Client: Which surface of the target does this nanobody cover?

Consultant: Mostly a face of beta strands, with a few loop residues alongside, on a sequence from the Bacillales preprotein translocase subunit SecA. The surface mixes aromatic and aliphatic side chains with some polar ones.

Client: Here is the target sequence: MFVVYFLENKNLLLSQFLRNVPALNEELKIKGRKGKVSSVNHIDEKIVHVQVILEEVKKHNLIVDNSKKKKRK

And here is the starting nanobody: EVQLVESGGGVVQPGRSLRLSCAASGFTLSSYPMHWVRQAPGKGLEWIGNILSGGQTVYNPSLKSLVTISRDDSTNTLYLQMNSLRAEDTAIYYCARYNLSKARFDYWGKGTLVTVSS

Folding the sequences together gives this model.
Amino acid sequence: MFVVYFLENKNLLLSQFLRNVPALNEELKIKGRKGKVSSVNHIDEKIVHVQVILEEVKKHNLIVDNSKKKKRK
Amino acid sequence: EVQLVESGGGVVQPGRSLRLSCAASGFTLSSYPMHWVRQAPGKGLEWIGNILSGGQTVYNPSLKSLVTISRDDSTNTLYLQMNSLRAEDTAIYYCARYNLSKARFDYWGKGTLVTVSS
């Protein structure tokens, strides 16, 4: 059994106590966001760091609200 | 200086409840994953559970019905609630701070002894 820390770069997303550590490139869902395991680092016999890349869904919408309207003809 | 000080241990009868405290100084508790770990006489360390900065908790399944971890940010204090104590829960109980960037536990408390005996 492992304490798995799920990270997005340096940001801790959550932890889980798991029998099986997620594999590299495994698809997963964290707090409603789809993502993929980008690395697995066994720190010791108990602790594992799992880096994930999460899909961006709504980030671009905040940027677009002003600039797209301004440039449209 | 970072310090962790456990308290609330002592002798309790089987079937009773006990709440342990871990007073933190020198850092903000909610900025780090915090863990509870125990060591029974003649045994290795047993992981109890953790609490993350957002308040999410994860427990050792063998202890899940026994324990609850909580945190009071206004007093910078971590808690371990233990219920229905049995003789096998006799141990030294430690709180520990996990440092994600260094990938290690960087501070441990001195521990508090819980003895469950009739």

How do they meet?

Consultant: Every structure here is a computed model, and every effect on binding is predicted from such models rather than measured. Numbering runs sequentially along each chain, with no antibody scheme. The binder's CDR1 meets target Tyr5, CDR2 lies along the target strand from Leu12 to Gln16, and CDR3 reaches target Tyr5, Leu12, Ile43, Ile47 and His49. Binder framework residues Trp47, Asn60 and Pro61 gather around target Phe17. Each design is made from and compared with the incumbent, the best one to that point.

Client: What does p.Tyr98Phe do in CDR3?

Consultant: Binder Tyr98 rests against target Tyr5, Ile47 and His49, and hydrogen bonds to His49. The edit is predicted to be deleterious. The variant has no reliable placement, but since phenylalanine lacks only the hydroxyl, losing that hydrogen bond is a plausible cause.

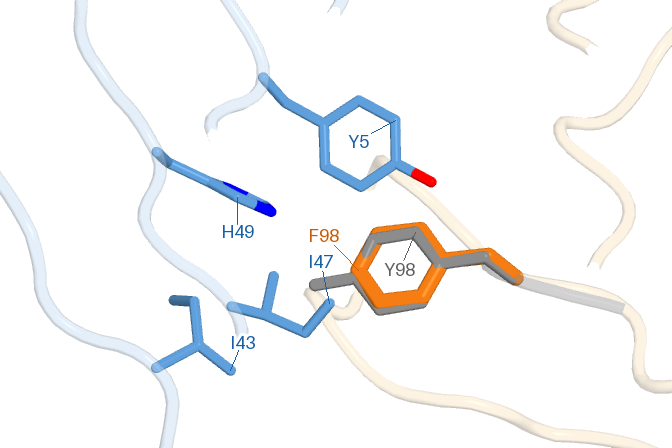
The edit p.Tyr98Phe is overlaid on the earlier pose, with the old side chain gray, the new one orange, and target Tyr5, Ile43, Ile47 and His49 blue. Dashes in these pictures mark polar contacts in a single prediction; some don't hold up in repeat predictions, and the text doesn't count them.

Client: And p.Gln56Asp, in CDR2?

Consultant: Binder Gln56 lies against target Leu14. This edit is predicted to be neutral and is not kept. Asp56 forms a salt bridge with target Lys31 instead, which may simply offset the lost packing.

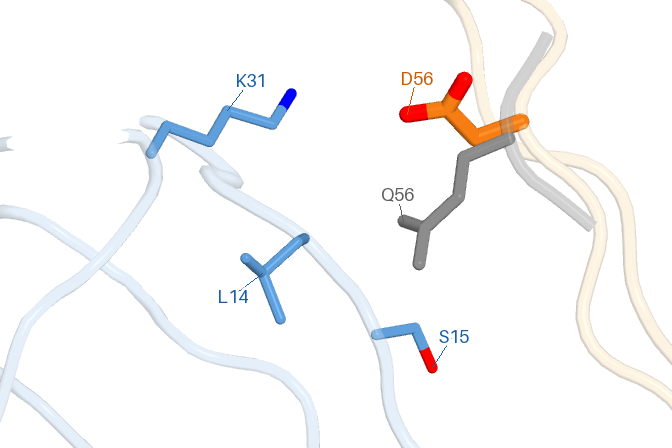
The edit p.Gln56Asp is shown with target Leu14, Ser15 and Lys31.

Client: What about p.Leu100Asn together with p.Phe105Ser?

Consultant: In CDR3, Leu100 touches target Tyr5 and Leu12, while Phe105 touches target Ile47. The pair is predicted to destabilize the complex. The new contacts are uncertain. Both edits replace hydrophobic side chains with polar ones, probably at a cost in packing, but this design cannot separate their effects.

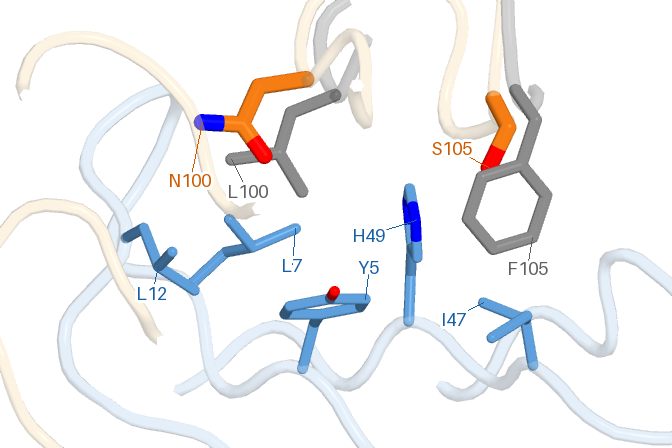
The edits p.Leu100Asn and p.Phe105Ser are overlaid on the earlier pose near target Tyr5, Leu12 and Ile47.

Client: Suppose p.Ser31Asn accompanies p.Gln56Asp?

Consultant: Ser31 in CDR1 has no consistent target contact, and Gln56 meets target Leu14. The combination is predicted to be neutral, so neither edit is retained. Asp56 again pairs with target Lys31, while Asn31 finds no lasting partner and seems to add little.

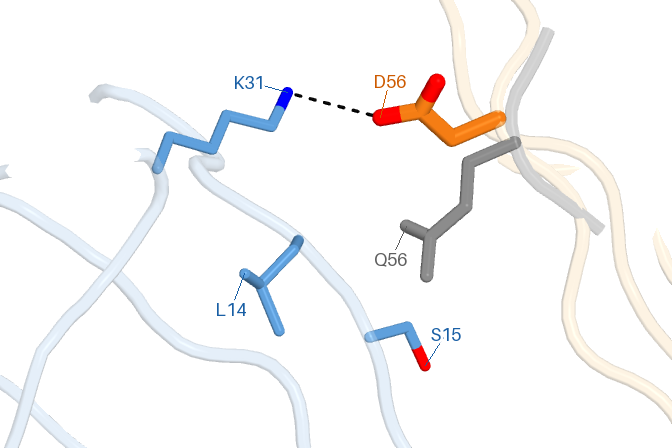
Target Leu14, Ser15 and Lys31 appear beside p.Gln56Asp.

Client: How does p.Leu100Asn fare alone?

Consultant: Replacing the leucine that touches target Tyr5 and Leu12 is predicted to be deleterious even with binder Phe105 intact. No dependable pose emerges. Asparagine is close to leucine in size, so its polar amide is the likely mismatch for this hydrophobic patch.

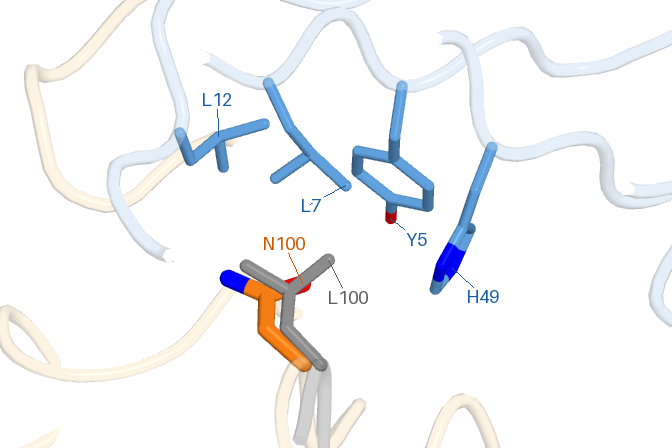
The edit p.Leu100Asn is overlaid on the earlier pose near target Tyr5, Leu7, Leu12 and His49.

Client: What happens with p.Tyr98Gln?

Consultant: The binder gives up the ring lying against target Tyr5, Ile47 and His49, and this is predicted to destabilize the complex. Glutamine's contacts are unresolved. It can form hydrogen bonds, which suggests that a polar group alone cannot stand in for tyrosine.

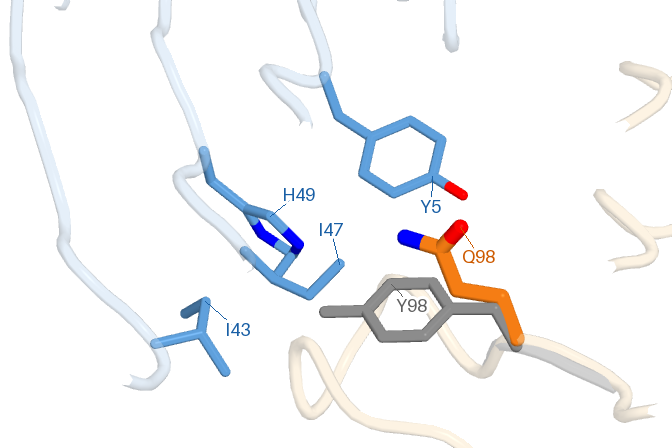
The edit p.Tyr98Gln is overlaid on the earlier pose near target Tyr5, Ile47 and His49.

Client: And p.Tyr98Val?

Consultant: The same tyrosine contacts are at stake, and the edit is predicted to be deleterious. The modelling leaves its placement in doubt. Valine is hydrophobic but probably too short to span those target residues, and its side chain cannot hydrogen bond.

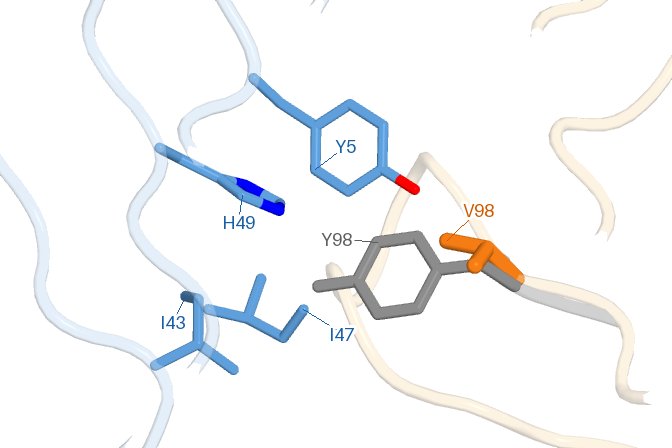
Target Tyr5, Ile47 and His49 are drawn around p.Tyr98Val, set on the earlier pose.

Client: Back in CDR2, what does p.Leu52Ala do?

Consultant: Binder Leu52 nestles against target Leu12, Leu14 and Ser15. Alanine there is predicted to destabilize the complex. Without a trustworthy pose, I can only infer that a methyl group covers the two target leucines too poorly.

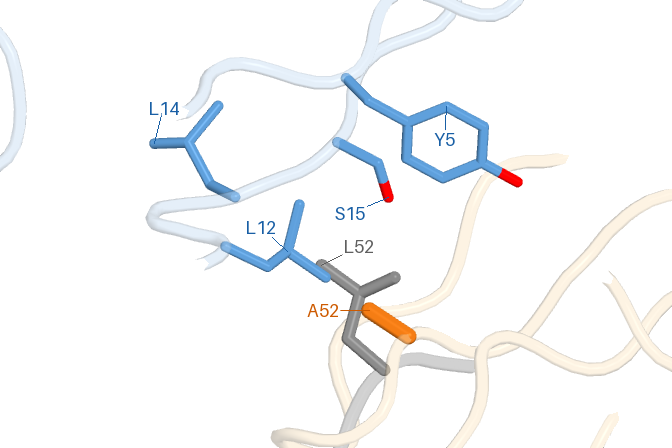
The edit p.Leu52Ala is shown with target Tyr5, Leu12, Leu14 and Ser15.

Client: What about p.Leu52His?

Consultant: It replaces the same leucine beside target Leu12, Leu14 and Ser15, and is predicted to be deleterious. Its contacts cannot be assigned. Histidine has bulk but is flat and more polar, so the patch seems to need aliphatic character as well as volume.

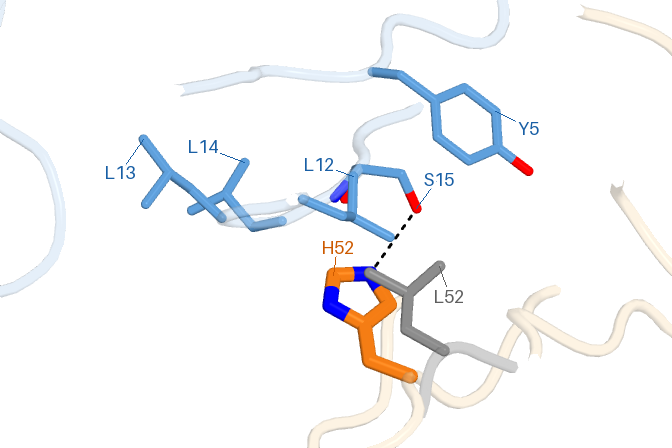
Target Tyr5 and Leu12 through Ser15 appear beside p.Leu52His.

Client: In CDR1, how does p.His35Ile do?

Consultant: Binder His35 both touches and hydrogen bonds to target Tyr5. The edit is predicted to destabilize the complex, and the resulting arrangement is unclear. Isoleucine's side chain cannot make that bond, which may explain the loss.

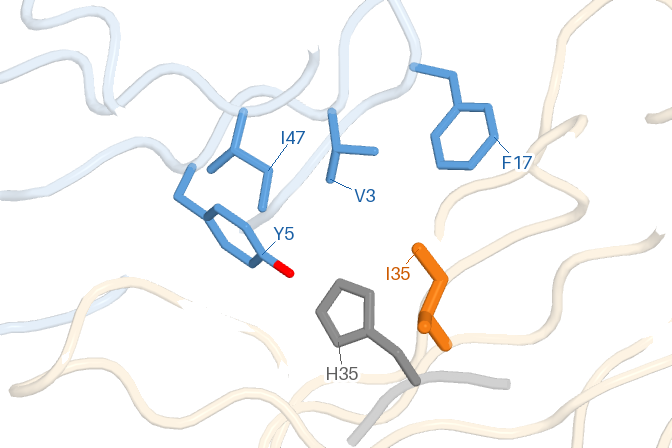
The edit p.His35Ile is shown with target Val3, Tyr5, Phe17 and Ile47.

Client: What is the prediction for p.Tyr98Lys?

Consultant: Exchanging the ring that meets target Tyr5, Ile47 and His49 for lysine is predicted to be deleterious. No pose is convincing. A flexible, charged chain is presumably a poor substitute in such a largely nonpolar setting.

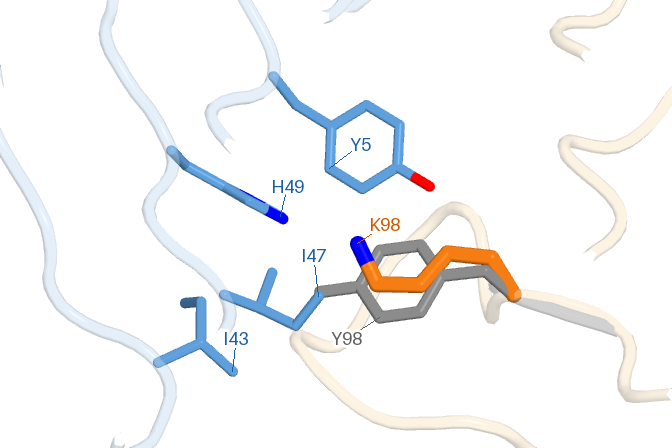
The edit p.Tyr98Lys is overlaid on the earlier pose near target Tyr5, Ile47 and His49.

Client: And p.Thr28Ser with p.Thr57Arg?

Consultant: Neither Thr28 in CDR1 nor Thr57 in CDR2 keeps contact with the target. Together the edits are predicted to be beneficial, and this design replaces the start as the incumbent. Ser28 and Arg57 make no persistent contact either, so the contacts do not explain the gain, and neither edit can be credited alone.

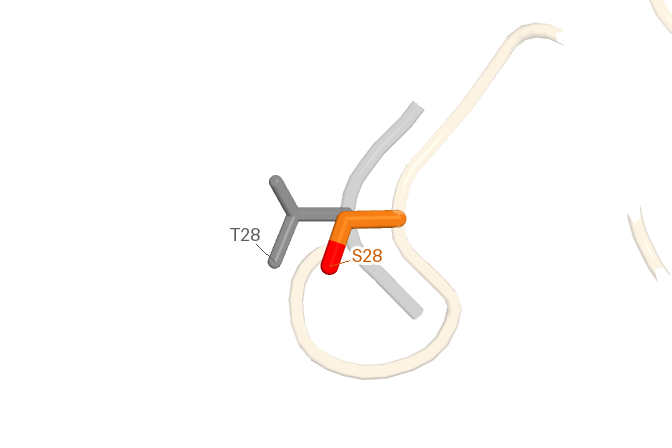
The edit p.Thr28Ser is shown with no target residue near enough to draw.

Client: What does p.Leu100Asn do on this incumbent?

Consultant: Binder Leu100 still sits against target Tyr5 and Leu12. Here the edit is predicted to be strongly deleterious. The variant cannot be placed with confidence, but lost hydrophobic packing remains the likely cause.

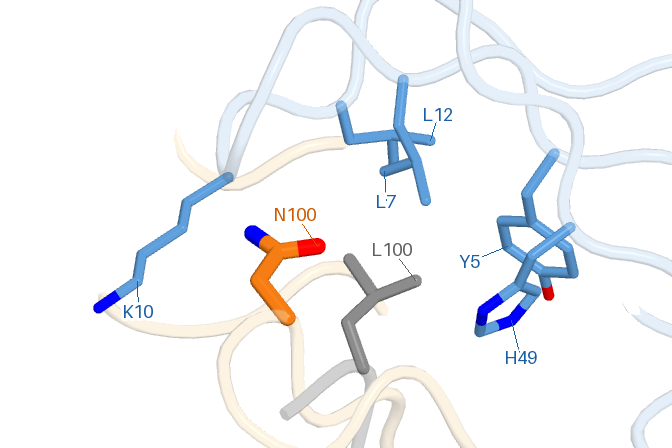
Target Tyr5, Leu7, Lys10, Leu12 and His49 appear beside p.Leu100Asn.

Client: How about p.Gly54Ser?

Consultant: Gly54 in CDR2 has no regular partner on the target. The edit is predicted to stabilize the complex greatly, and it joins Ser28 and Arg57 in the incumbent. Ser54 also lacks a consistent target contact, so the contacts offer no explanation. Serine might restrict the loop's flexibility, but that is conjecture.

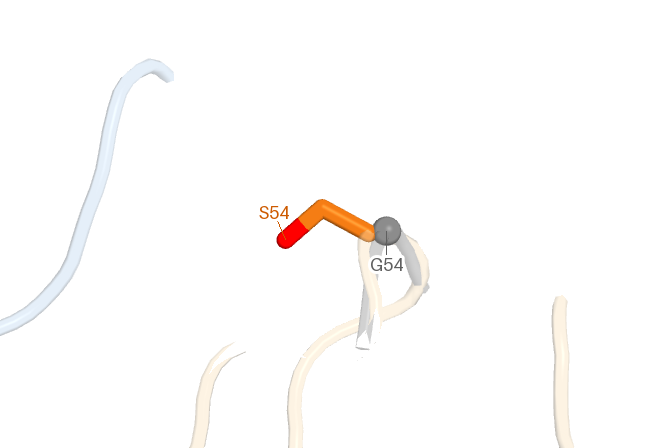
The edit p.Gly54Ser is shown with no target residue within drawing distance.

Client: What comes of p.Pro33Ile plus p.Leu100Asp?

Consultant: Pro33 in CDR1 leans on target Tyr5, and binder Leu100 on target Tyr5 and Leu12. The pair is predicted to destabilize the complex severely, with no clear pose. Putting a charge against that patch is probably costly, though removing the proline may contribute too.

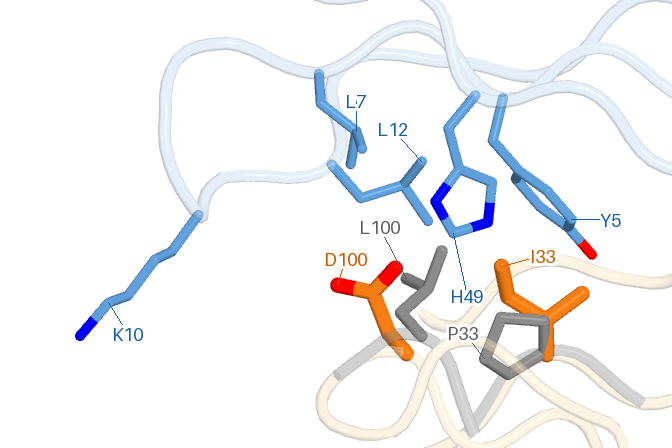
The edits p.Pro33Ile and p.Leu100Asp are overlaid on the earlier pose near target Tyr5, Leu7 and Leu12.

Client: And p.Tyr98Trp?

Consultant: In the incumbent, Tyr98 still meets target Tyr5 and Ile47 and bonds to His49. Tryptophan is predicted to be strongly deleterious. Its contacts are uncertain, but it is larger and lacks the hydroxyl. Taken with the other replacements, this suggests that tyrosine's shape and hydrogen bond both matter.

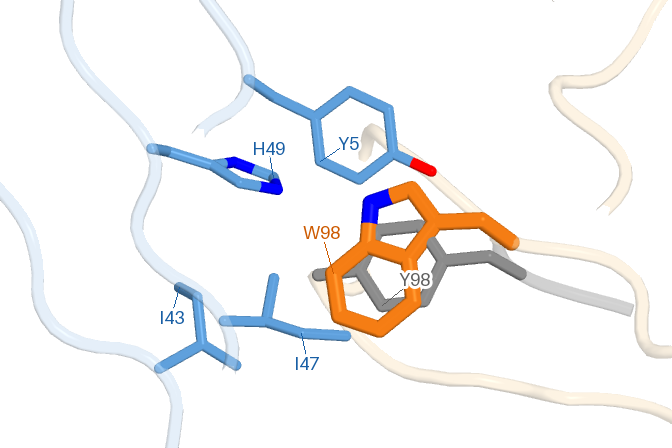
The edit p.Tyr98Trp is shown with target Tyr5, Ile43, Ile47 and His49.

Client: What does p.His35Phe do?

Consultant: The incumbent's His35 hydrogen bonds to target Tyr5. This edit is predicted to destabilize the complex sharply, and the models settle on no firm arrangement. Phenylalanine keeps a ring but, like isoleucine, has no polar side-chain atoms, again pointing to that bond as a likely need.

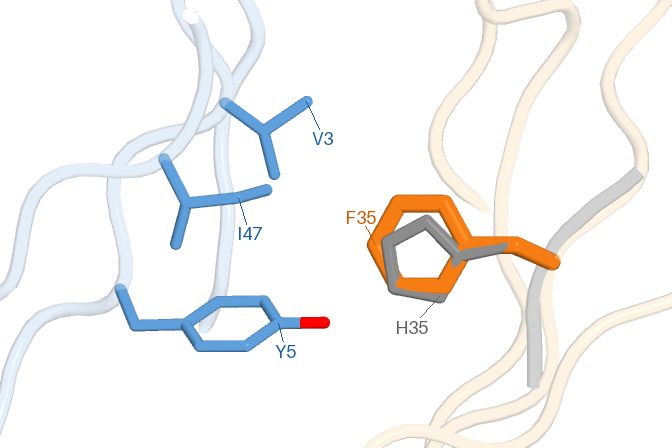
Target Val3, Tyr5 and Ile47 appear beside p.His35Phe.

Client: What about p.Asn50Ile?

Consultant: In the incumbent, Asn50 of CDR2 hydrogen bonds to target Tyr5 and Ser15. The edit is predicted to be beneficial and is carried forward. Ile50 loses those bonds and fits against target Val3 and Phe17. Elsewhere, binder Trp47 gains contact with target Lys46, and binder Leu100 with target Leu7. The added packing plausibly outweighs the lost hydrogen bonds.

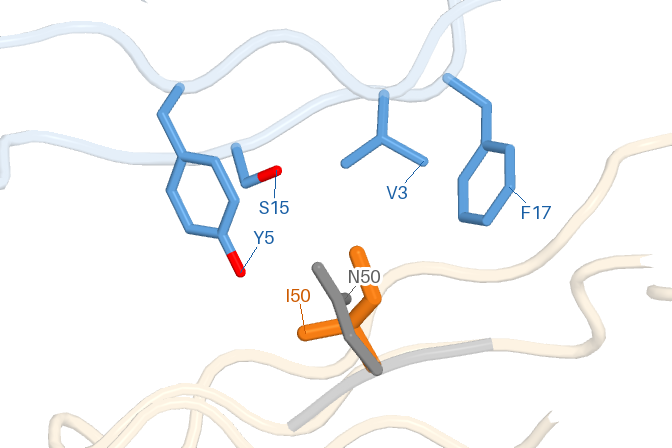
The edit p.Asn50Ile is shown with target Val3, Tyr5, Ser15 and Phe17.

Client: Which design is best overall?

Consultant: The one carrying p.Thr28Ser, p.Asn50Ile, p.Gly54Ser and p.Thr57Arg. Together they are predicted to stabilize the complex greatly relative to the start, although confidence in the modelled interface is only moderate.

Its sequence is: EVQLVESGGGVVQPGRSLRLSCAASGFSLSSYPMHWVRQAPGKGLEWIGIILSSGQRVYNPSLKSLVTISRDDSTNTLYLQMNSLRAEDTAIYYCARYNLSKARFDYWGKGTLVTVSS

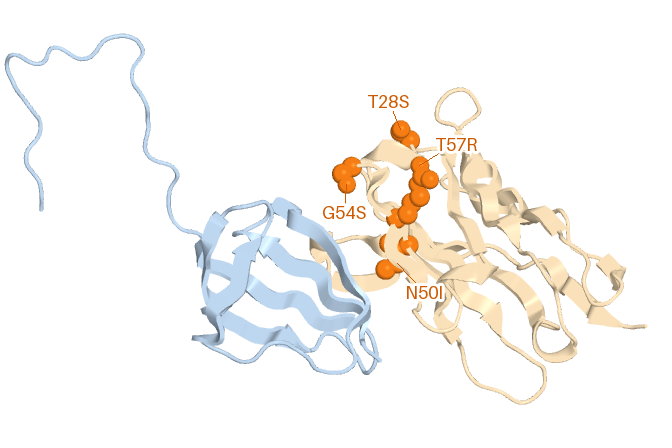
The whole final complex is shown with the target pale blue, the binder pale orange, and side chains that differ from the start as orange spheres.

Client: So what does this target want from a binder?

Consultant: The predictions favor hydrophobic coverage of its strands, with a few well-placed hydrogen bonds. Binder His35 and Tyr98 supply such bonds to target Tyr5 and His49, respectively. Aliphatic side chains suit binder positions 50, 52 and 100: isoleucine against target Val3 and Phe17, leucine against Leu12 and Leu14, and leucine against Tyr5, Leu7 and Leu12. Binder Pro33, Trp47, Val58, Pro61 and Phe105 add packing, though no design tests any of them alone.

Away from the contacts, the predictions favor binder Ser54 and, as a pair, Ser28 and Arg57. Position 56 accepts glutamine or aspartate, with no net gain from the salt bridge. The predictions argue against shrinking Leu52, putting polar residues at 52 or 100, making position 35 nonpolar, or replacing Tyr98, even with another aromatic residue.